The target is a Cro/Cl family transcriptional regulator from Gammaproteobacteria.

Target sequence: MSPIEVAVKAVGSQAALARELGVSAPFVSQMVSGVKNVPPGLCRAIEALTGGEVTAEQLRPDVFERVATESAA

Starting minibinder sequence: SEEPLEGETPEERHRRVQREKYRILLIERGREKLANIRELARRLGTRRAWRKYREIRRDLRGNPARTYAIAEPQFERLVDVYEELRAELAAQ

Structure prediction before any mutation:
């Protein structure tokens, strides 16, 4: 289960998450399906809504987690 | 600044400080991504890879005053270019 799917479950539904974030329900559906990345600016809000069950570092590690992924060849 | 503004509630200050921290973080991560794109272009060594690097670099430096902050749309473009070149290198 992806971090965004865990967040949807924790909040209750895609519609509930969309309302809490102030975004459209289709946008949440796109994040769940992987068509859209989770915007980094939403990650802390999602973390707060889930009570820390899902973290910003899990949602966008490229922004919030310092990982040396650039050394992979 | 973390200092309270006149008339600012603790909640308003917290939100303002968090927005500023996020803005700074996005700039730092964007600069890192651009450097990584440059390194990928160097490893690939192709005219196409170097053109991709120069084009995204130019797009980030489009403000003549050089006060340009990396916004989310520009950061996501950096991610796209990085992933494209990374995949290209892995296919070799």
């Amino acid at each position: 289960m992806s971090p965004i799917e865990v967040a949807v479950k924790a909040v209750g539904s895609q519609a509930a998450l969309a309302r809490e974030l102030g975004v459209s329900a289709p946008f949440v559906s796109q994040m769940v399906s992987g068509v859209k990345n989770v915007p980094p600016g939403l990650c802390r809000a999602i973390e707060a809504l889930t009570g820390g069950e899902v973290t910003a570092e899990q949602l966008r590690p490229d922004v919030f987690e310092r990982v040396a992924t650039e050394s992979a060849a | 600044s973390e200092e309270p503004l006149e008339g600012e509630t603790p909640e308003e200050r917290h939100r303002r400080v968090q927005r500023e921290k996020y803005r700074i973080l996005l700039i730092e991560r964007g600069r890192e991504k651009l450097a990584n794109i440059r390194e990928l272009a160097r490893r690939l060594g192709t005219r196409r890879a170097w053109r991709k690097y120069r084009e995204i670099r130019r797009d980030l430096r489009g403000n003549p005053a050089r006060t340009y902050a990396i916004a989310e749309p520009q950061f996501e473009r950096l991610v796209d270019v990085y992933e494209e070149l990374r995949a290209e290198l892995a296919a070799q």

All structures here are models, and every effect on binding is a computed estimate that has not been tested by experiment.

## F75L

F75L is predicted to be very harmful, and the starting design remains the incumbent. Phe75, on the binder's third helix, rests against the target's Val63, whereas the leucine mutant cannot be placed reliably on the target. Leucine is also hydrophobic, so the ring's size or flat shape probably matters.

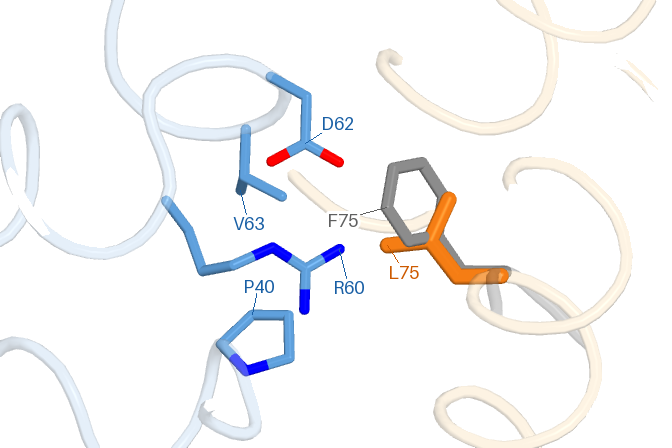
F75L laid onto the earlier pose near target Pro40, Arg60, Asp62 and Val63, with the old side chain gray, the new one orange and target residues blue. Here and below, any dashes link polar atoms that lie close in one sampled model; the description keeps to bonds found in a majority of the models.

## Y22L

The Y22L mutant scores far above the starting design and becomes the incumbent. On the binder's first helix, Tyr22 lies against target Pro40, Gly41 and Phe64 and hydrogen-bonds to the Gly41 backbone. Leucine gives up Gly41 but keeps Pro40 and Phe64, while the binder's Leu26 gains contact with target Pro40 and Val63. The smaller side chain may let the helix settle more snugly onto this nonpolar patch.

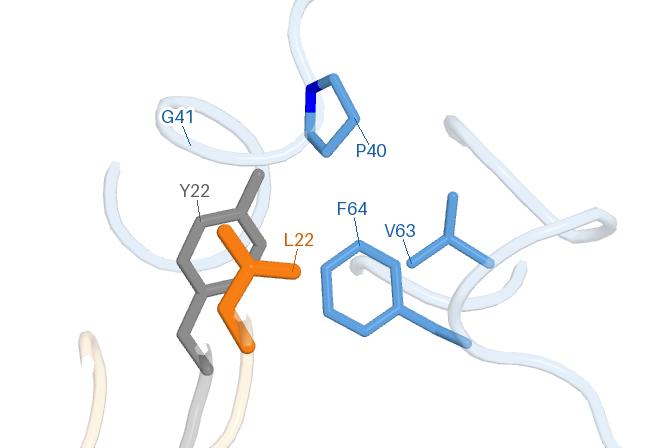
Y22L beside target Pro40, Gly41, Val63 and Phe64.

## I70A

I70A is predicted to improve binding and is carried forward. Neither isoleucine nor alanine at this third-helix position touches the target consistently, so the contacts do not explain the gain. Alanine's strong preference for helices could contribute.

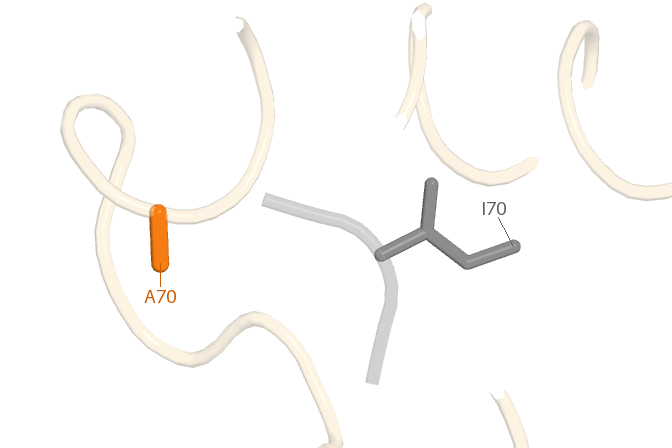
I70A with the old binder laid onto the new pose and no target residue close enough to draw.

## P73V

P73V is predicted to be helpful and joins Y22L and I70A in the incumbent. Neither residue has a lasting target contact. Proline lacks the backbone NH that a helix uses for hydrogen bonding, so replacing it may steady the third helix, which carries the binder's interface residues Glu72, Phe75 and Glu76.

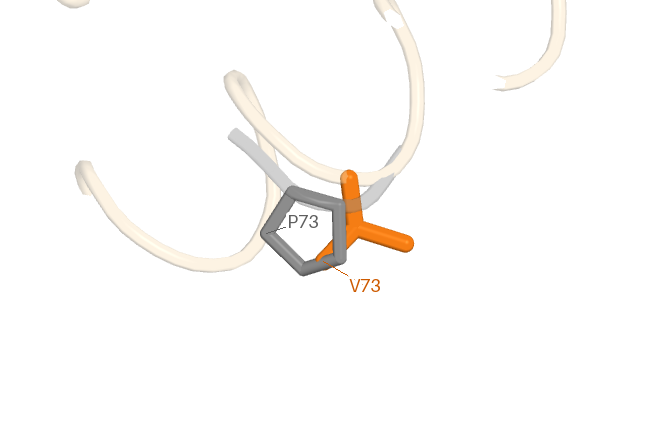
P73V, with no target residue close enough to draw.

## E76D

The E76D mutant scores below the incumbent and is set aside. From the binder's third helix, Glu76 hydrogen-bonds to Asn37 and forms a salt bridge with Arg60, both in target loops. Aspartate only grazes Arg60. It has the same charge but is one methylene shorter, which suggests that reach matters here.

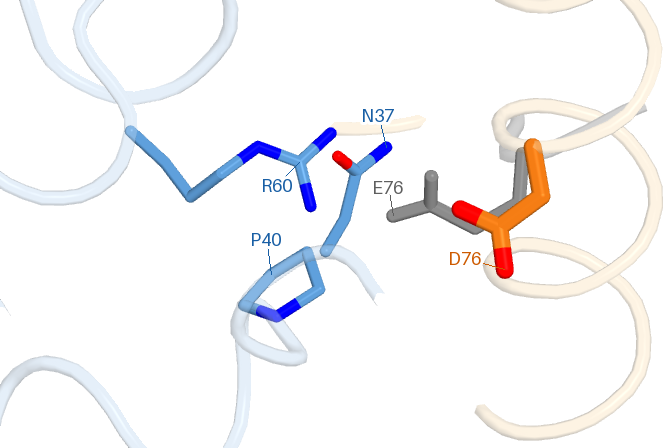
E76D near target Asn37, Pro40 and Arg60.

## L26V

L26V is predicted to impair binding severely, so leucine stays. Leu26, on the binder's first helix, covers target Pro40 and Val63, which the shorter, beta-branched valine only brushes. The binder's Leu22 also loses Pro40, and its Glu72 loses a hydrogen bond to the target's Gly41 backbone. Binder Tyr68 now leans on Gly41, but this apparently does not make up for the looser fit.

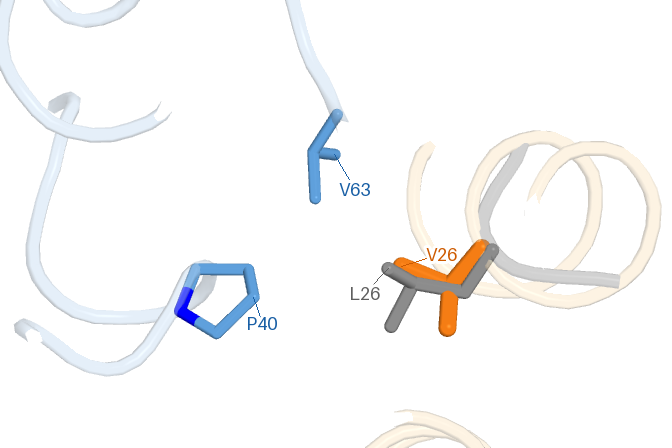
L26V beside target Pro40 and Val63.

## L25F

With L25F, the design scores far below the incumbent. Both side chains at this first-helix position contact target Val63, and the binder's Tyr68 gains packing against target Gly41. These contacts do not account for the drop, though the ring may fit poorly in a space suited to leucine.

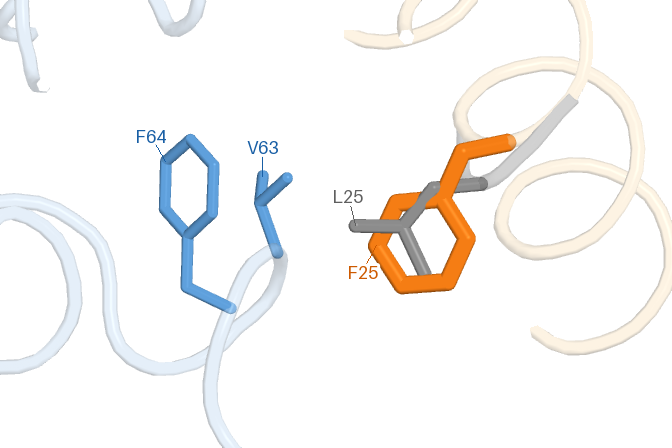
L25F beside target Val63 and Phe64.

## F75N

F75N is predicted to be strongly harmful. In the incumbent, the binder's Phe75 lies across target Asp62 and Val63, but with asparagine no dependable binding arrangement emerges. A small polar amide is probably a poor substitute for the ring's broad nonpolar face.

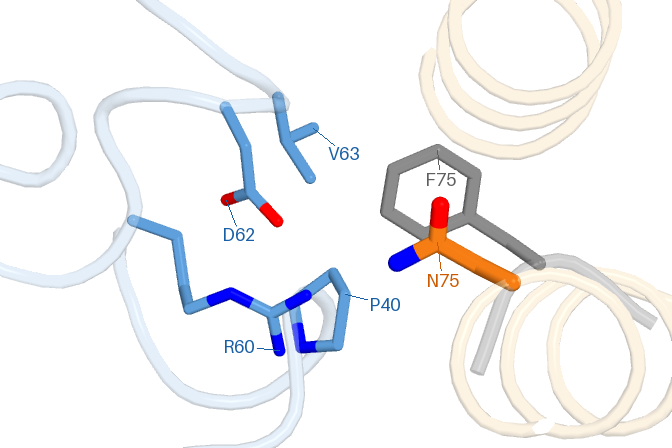
F75N laid onto the earlier pose near target Pro40, Arg60, Asp62 and Val63.

## Y68I

Y68I is predicted to impair binding and is not kept. Tyr68, on the binder's third helix, hydrogen-bonds to the backbone of target Gly41. Isoleucine is shorter, has no hydroxyl and makes only glancing contact there, so the lost bond is a plausible cause.

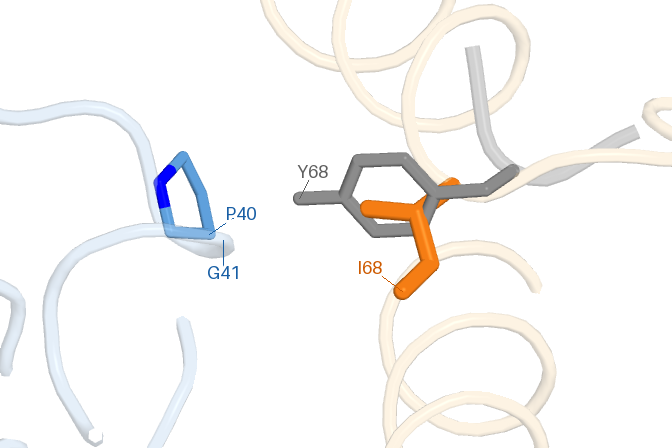
Y68I beside target Pro40 and Gly41.

## E76H

The E76H mutant falls far below the incumbent. The binder's Glu76 links to target Asn37 and Arg60, while the histidine version has no trustworthy placement. Histidine lacks the negative charge, which likely costs it the pairing with arginine.

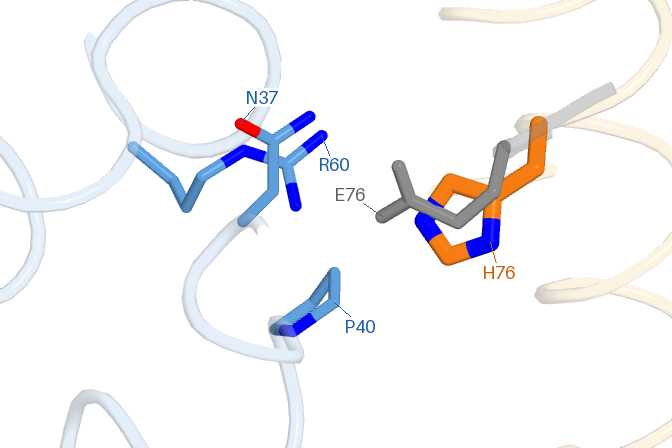
E76H near target Asn37, Pro40 and Arg60.

## R43M

R43M is predicted to be harmless but brings no gain, so the incumbent stands. Neither arginine nor methionine at this first-helix position engages the target steadily, and the positive charge appears dispensable.

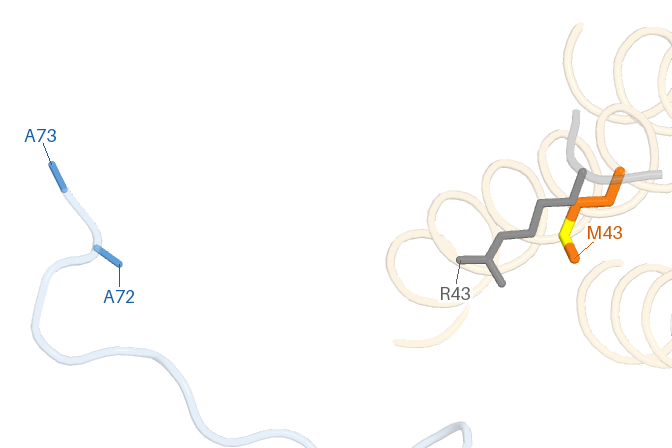
R43M with target Ala72 and Ala73.

## R43K

R43K scores about level with the incumbent and is not adopted. Lysine preserves the charge and, like arginine, forms no persistent target contact. Together with the methionine result, this suggests a tolerant position on the binder.

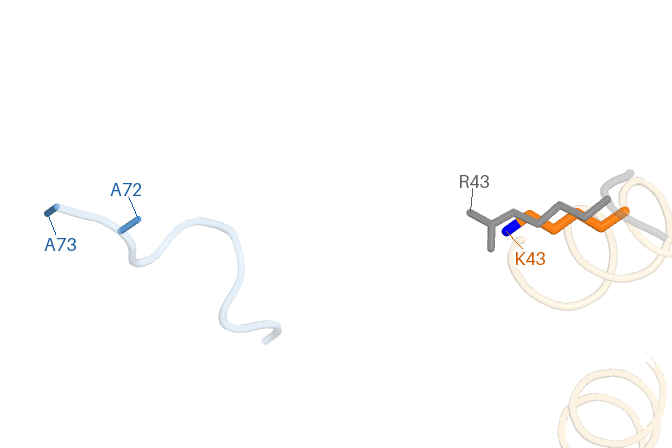
R43K with target Ala72 and Ala73.

## E76K

E76K is predicted to impair binding sharply. In place of the binder's Glu76 bonds to target Asn37 and Arg60, the model gives no clear docking position. Lysine would bring a positive charge toward the arginine, probably turning attraction into repulsion.

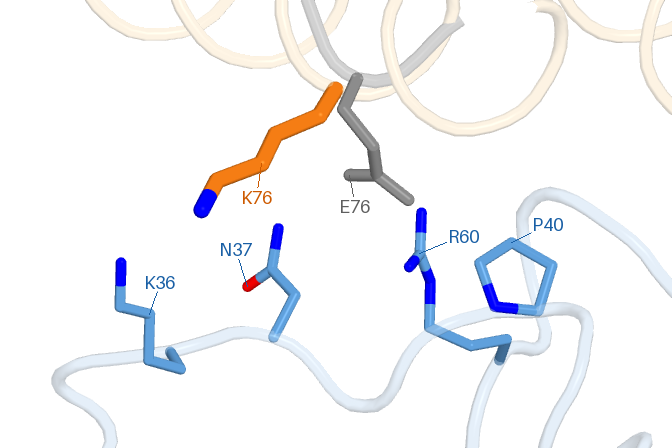
E76K laid onto the earlier pose near target Lys36, Asn37, Pro40 and Arg60.

## L22I

The L22I mutant scores far below the incumbent, so Leu22 stays. Isoleucine still meets target Pro40 and Phe64, but the binder's Glu72 loses its hydrogen bond to the target's Gly41 backbone, and its Arg29 comes near the like-charged target Arg66. Since the two side chains are isomers, the likely cause is shape, with a branch next to the backbone changing how the helix sits.

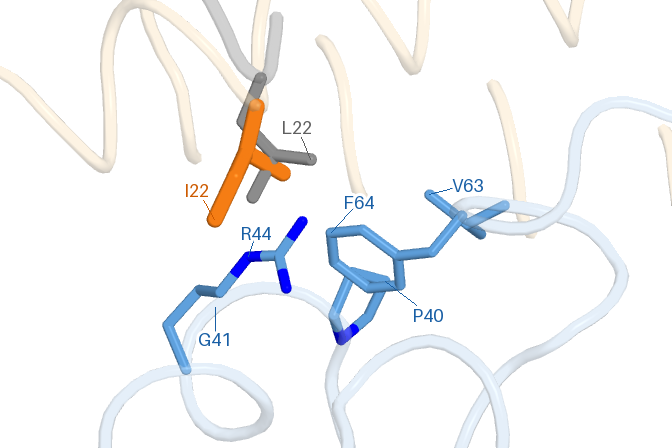
L22I near target Pro40, Gly41, Arg44, Val63 and Phe64.

## K33L

K33L is predicted to be highly harmful. Neither side chain at this first-helix position holds a target contact, yet the binder shifts on the target and its Glu72 loses the hydrogen bond to the target's Gly41 backbone. The effect seems indirect, and the contacts do not reveal what drives the shift.

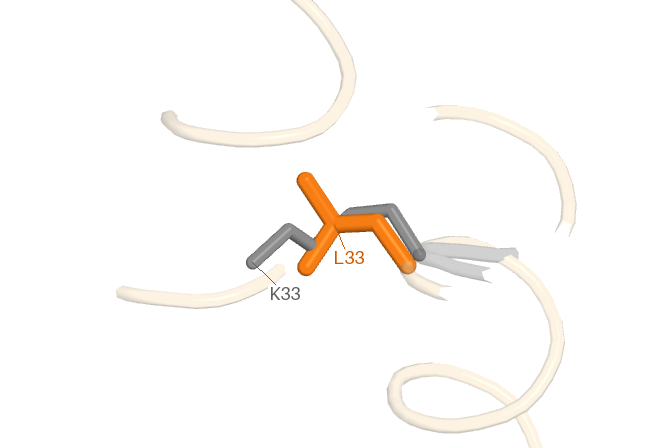
K33L with the old binder laid onto the new pose and no target residue close enough to draw.

## F75M

F75M scores below the incumbent, though less steeply than the earlier substitutions here. Where the binder's Phe75 sits against target Asp62 and Val63, methionine only skims those residues and Arg60. The binder's Arg29 also loses a hydrogen bond to the backbone of target Glu65. A long, flexible, nonpolar side chain seems to replace the ring only in part.

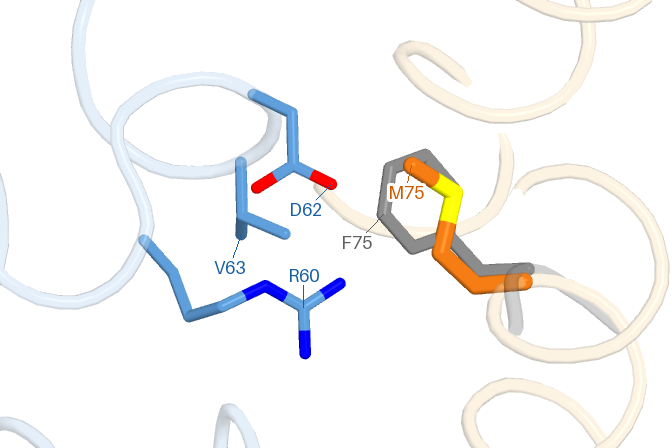
F75M beside target Arg60, Asp62 and Val63.

## L26I

L26I is predicted to be harmful. Of the contacts that the binder's Leu26 makes with target Pro40 and Val63, isoleucine keeps only Pro40. As with valine, binder Leu22 loses Pro40 while binder Tyr68 gains packing on target Gly41. Both beta-branched residues appear to fit poorly, and isoleucine's extra carbon may explain its milder penalty.

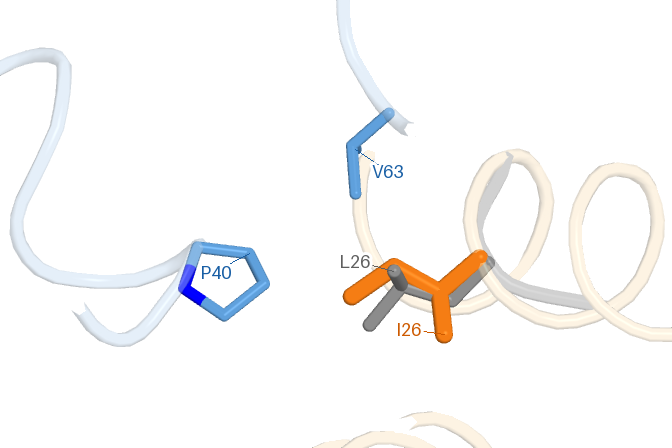
L26I beside target Pro40 and Val63.

## L25A

L25A is predicted to impair binding greatly. The binder's Leu25 presses against target Val63, and trimming it to a methyl group leaves the complex without a well-defined arrangement. With phenylalanine also faring badly, this position seems to need a side chain of about leucine's size and shape.

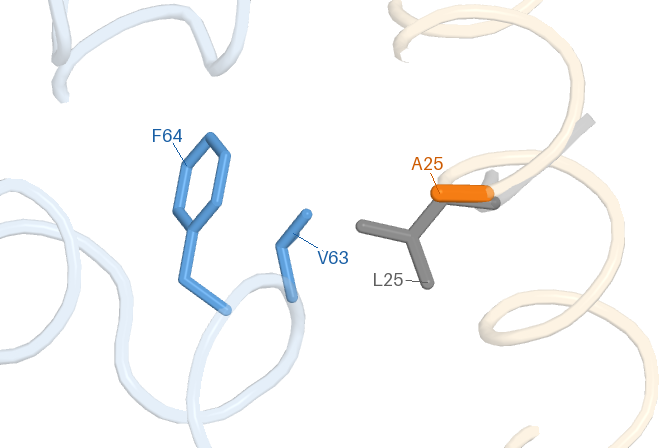
L25A laid onto the earlier pose near target Val63 and Phe64.

## F75Q

The F75Q mutant scores far below the incumbent, which stays unchanged. The binder's Phe75 covers target Asp62 and Val63, but with glutamine the binder's placement is uncertain. Glutamine is about as long as methionine yet fares worse, suggesting that polarity adds to the cost of losing the ring.

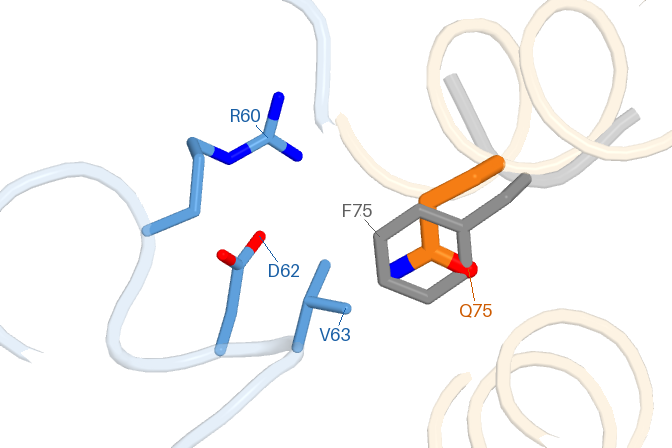
F75Q laid onto the earlier pose near target Arg60, Asp62 and Val63.

## The resulting design

The best design carries Y22L/I70A/P73V. It scores far above the starting design, and its interface is modeled with confidence.

Final sequence: SEEPLEGETPEERHRRVQREKLRILLIERGREKLANIRELARRLGTRRAWRKYREIRRDLRGNPARTYAAAEVQFERLVDVYEELRAELAAQ

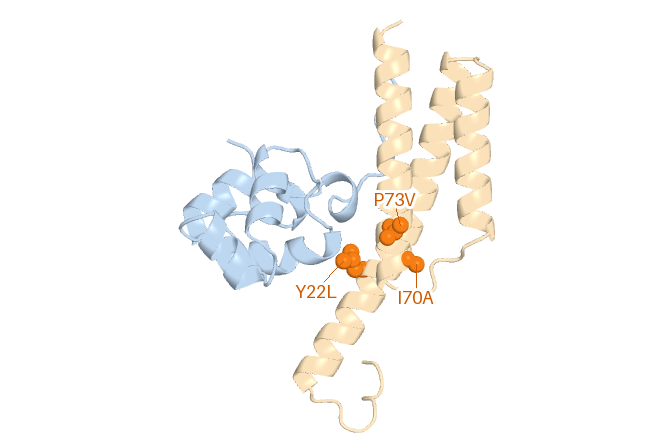
The whole final complex, with the target pale blue, the binder pale orange and the side chains that differ from the start as orange spheres.

## What the target wants

The predictions favor close, shape-matched packing on the target's Pro40, Val63 and Phe64. On the binder's first helix, this means leucine at positions 22, 25 and 26. They disfavor aromatic bulk at 22 and 25, beta-branching at 22 and 26, and truncation at 25. On the third helix, position 75 is best served by phenylalanine against target Asp62 and Val63, since every nonaromatic replacement tried scores lower.

Among the polar contacts, the predictions favor glutamate at binder position 76, with the charge and length to reach target Asn37 and Arg60. Shortening it, removing its charge or reversing its charge is predicted to weaken binding. Binder Tyr68 is worth keeping for its hydrogen bond to the target's Gly41 backbone, which binder Arg19 and Glu72 also engage, while binder Arg29 bonds to the backbones of target Val63 and Glu65. Those three binder residues are never mutated, so their importance is inferred from contacts alone.

Away from direct contact, the predictions favor alanine at binder position 70, valine over proline at 73, and lysine over leucine at 33. Position 43 accepts arginine, lysine or methionine about equally.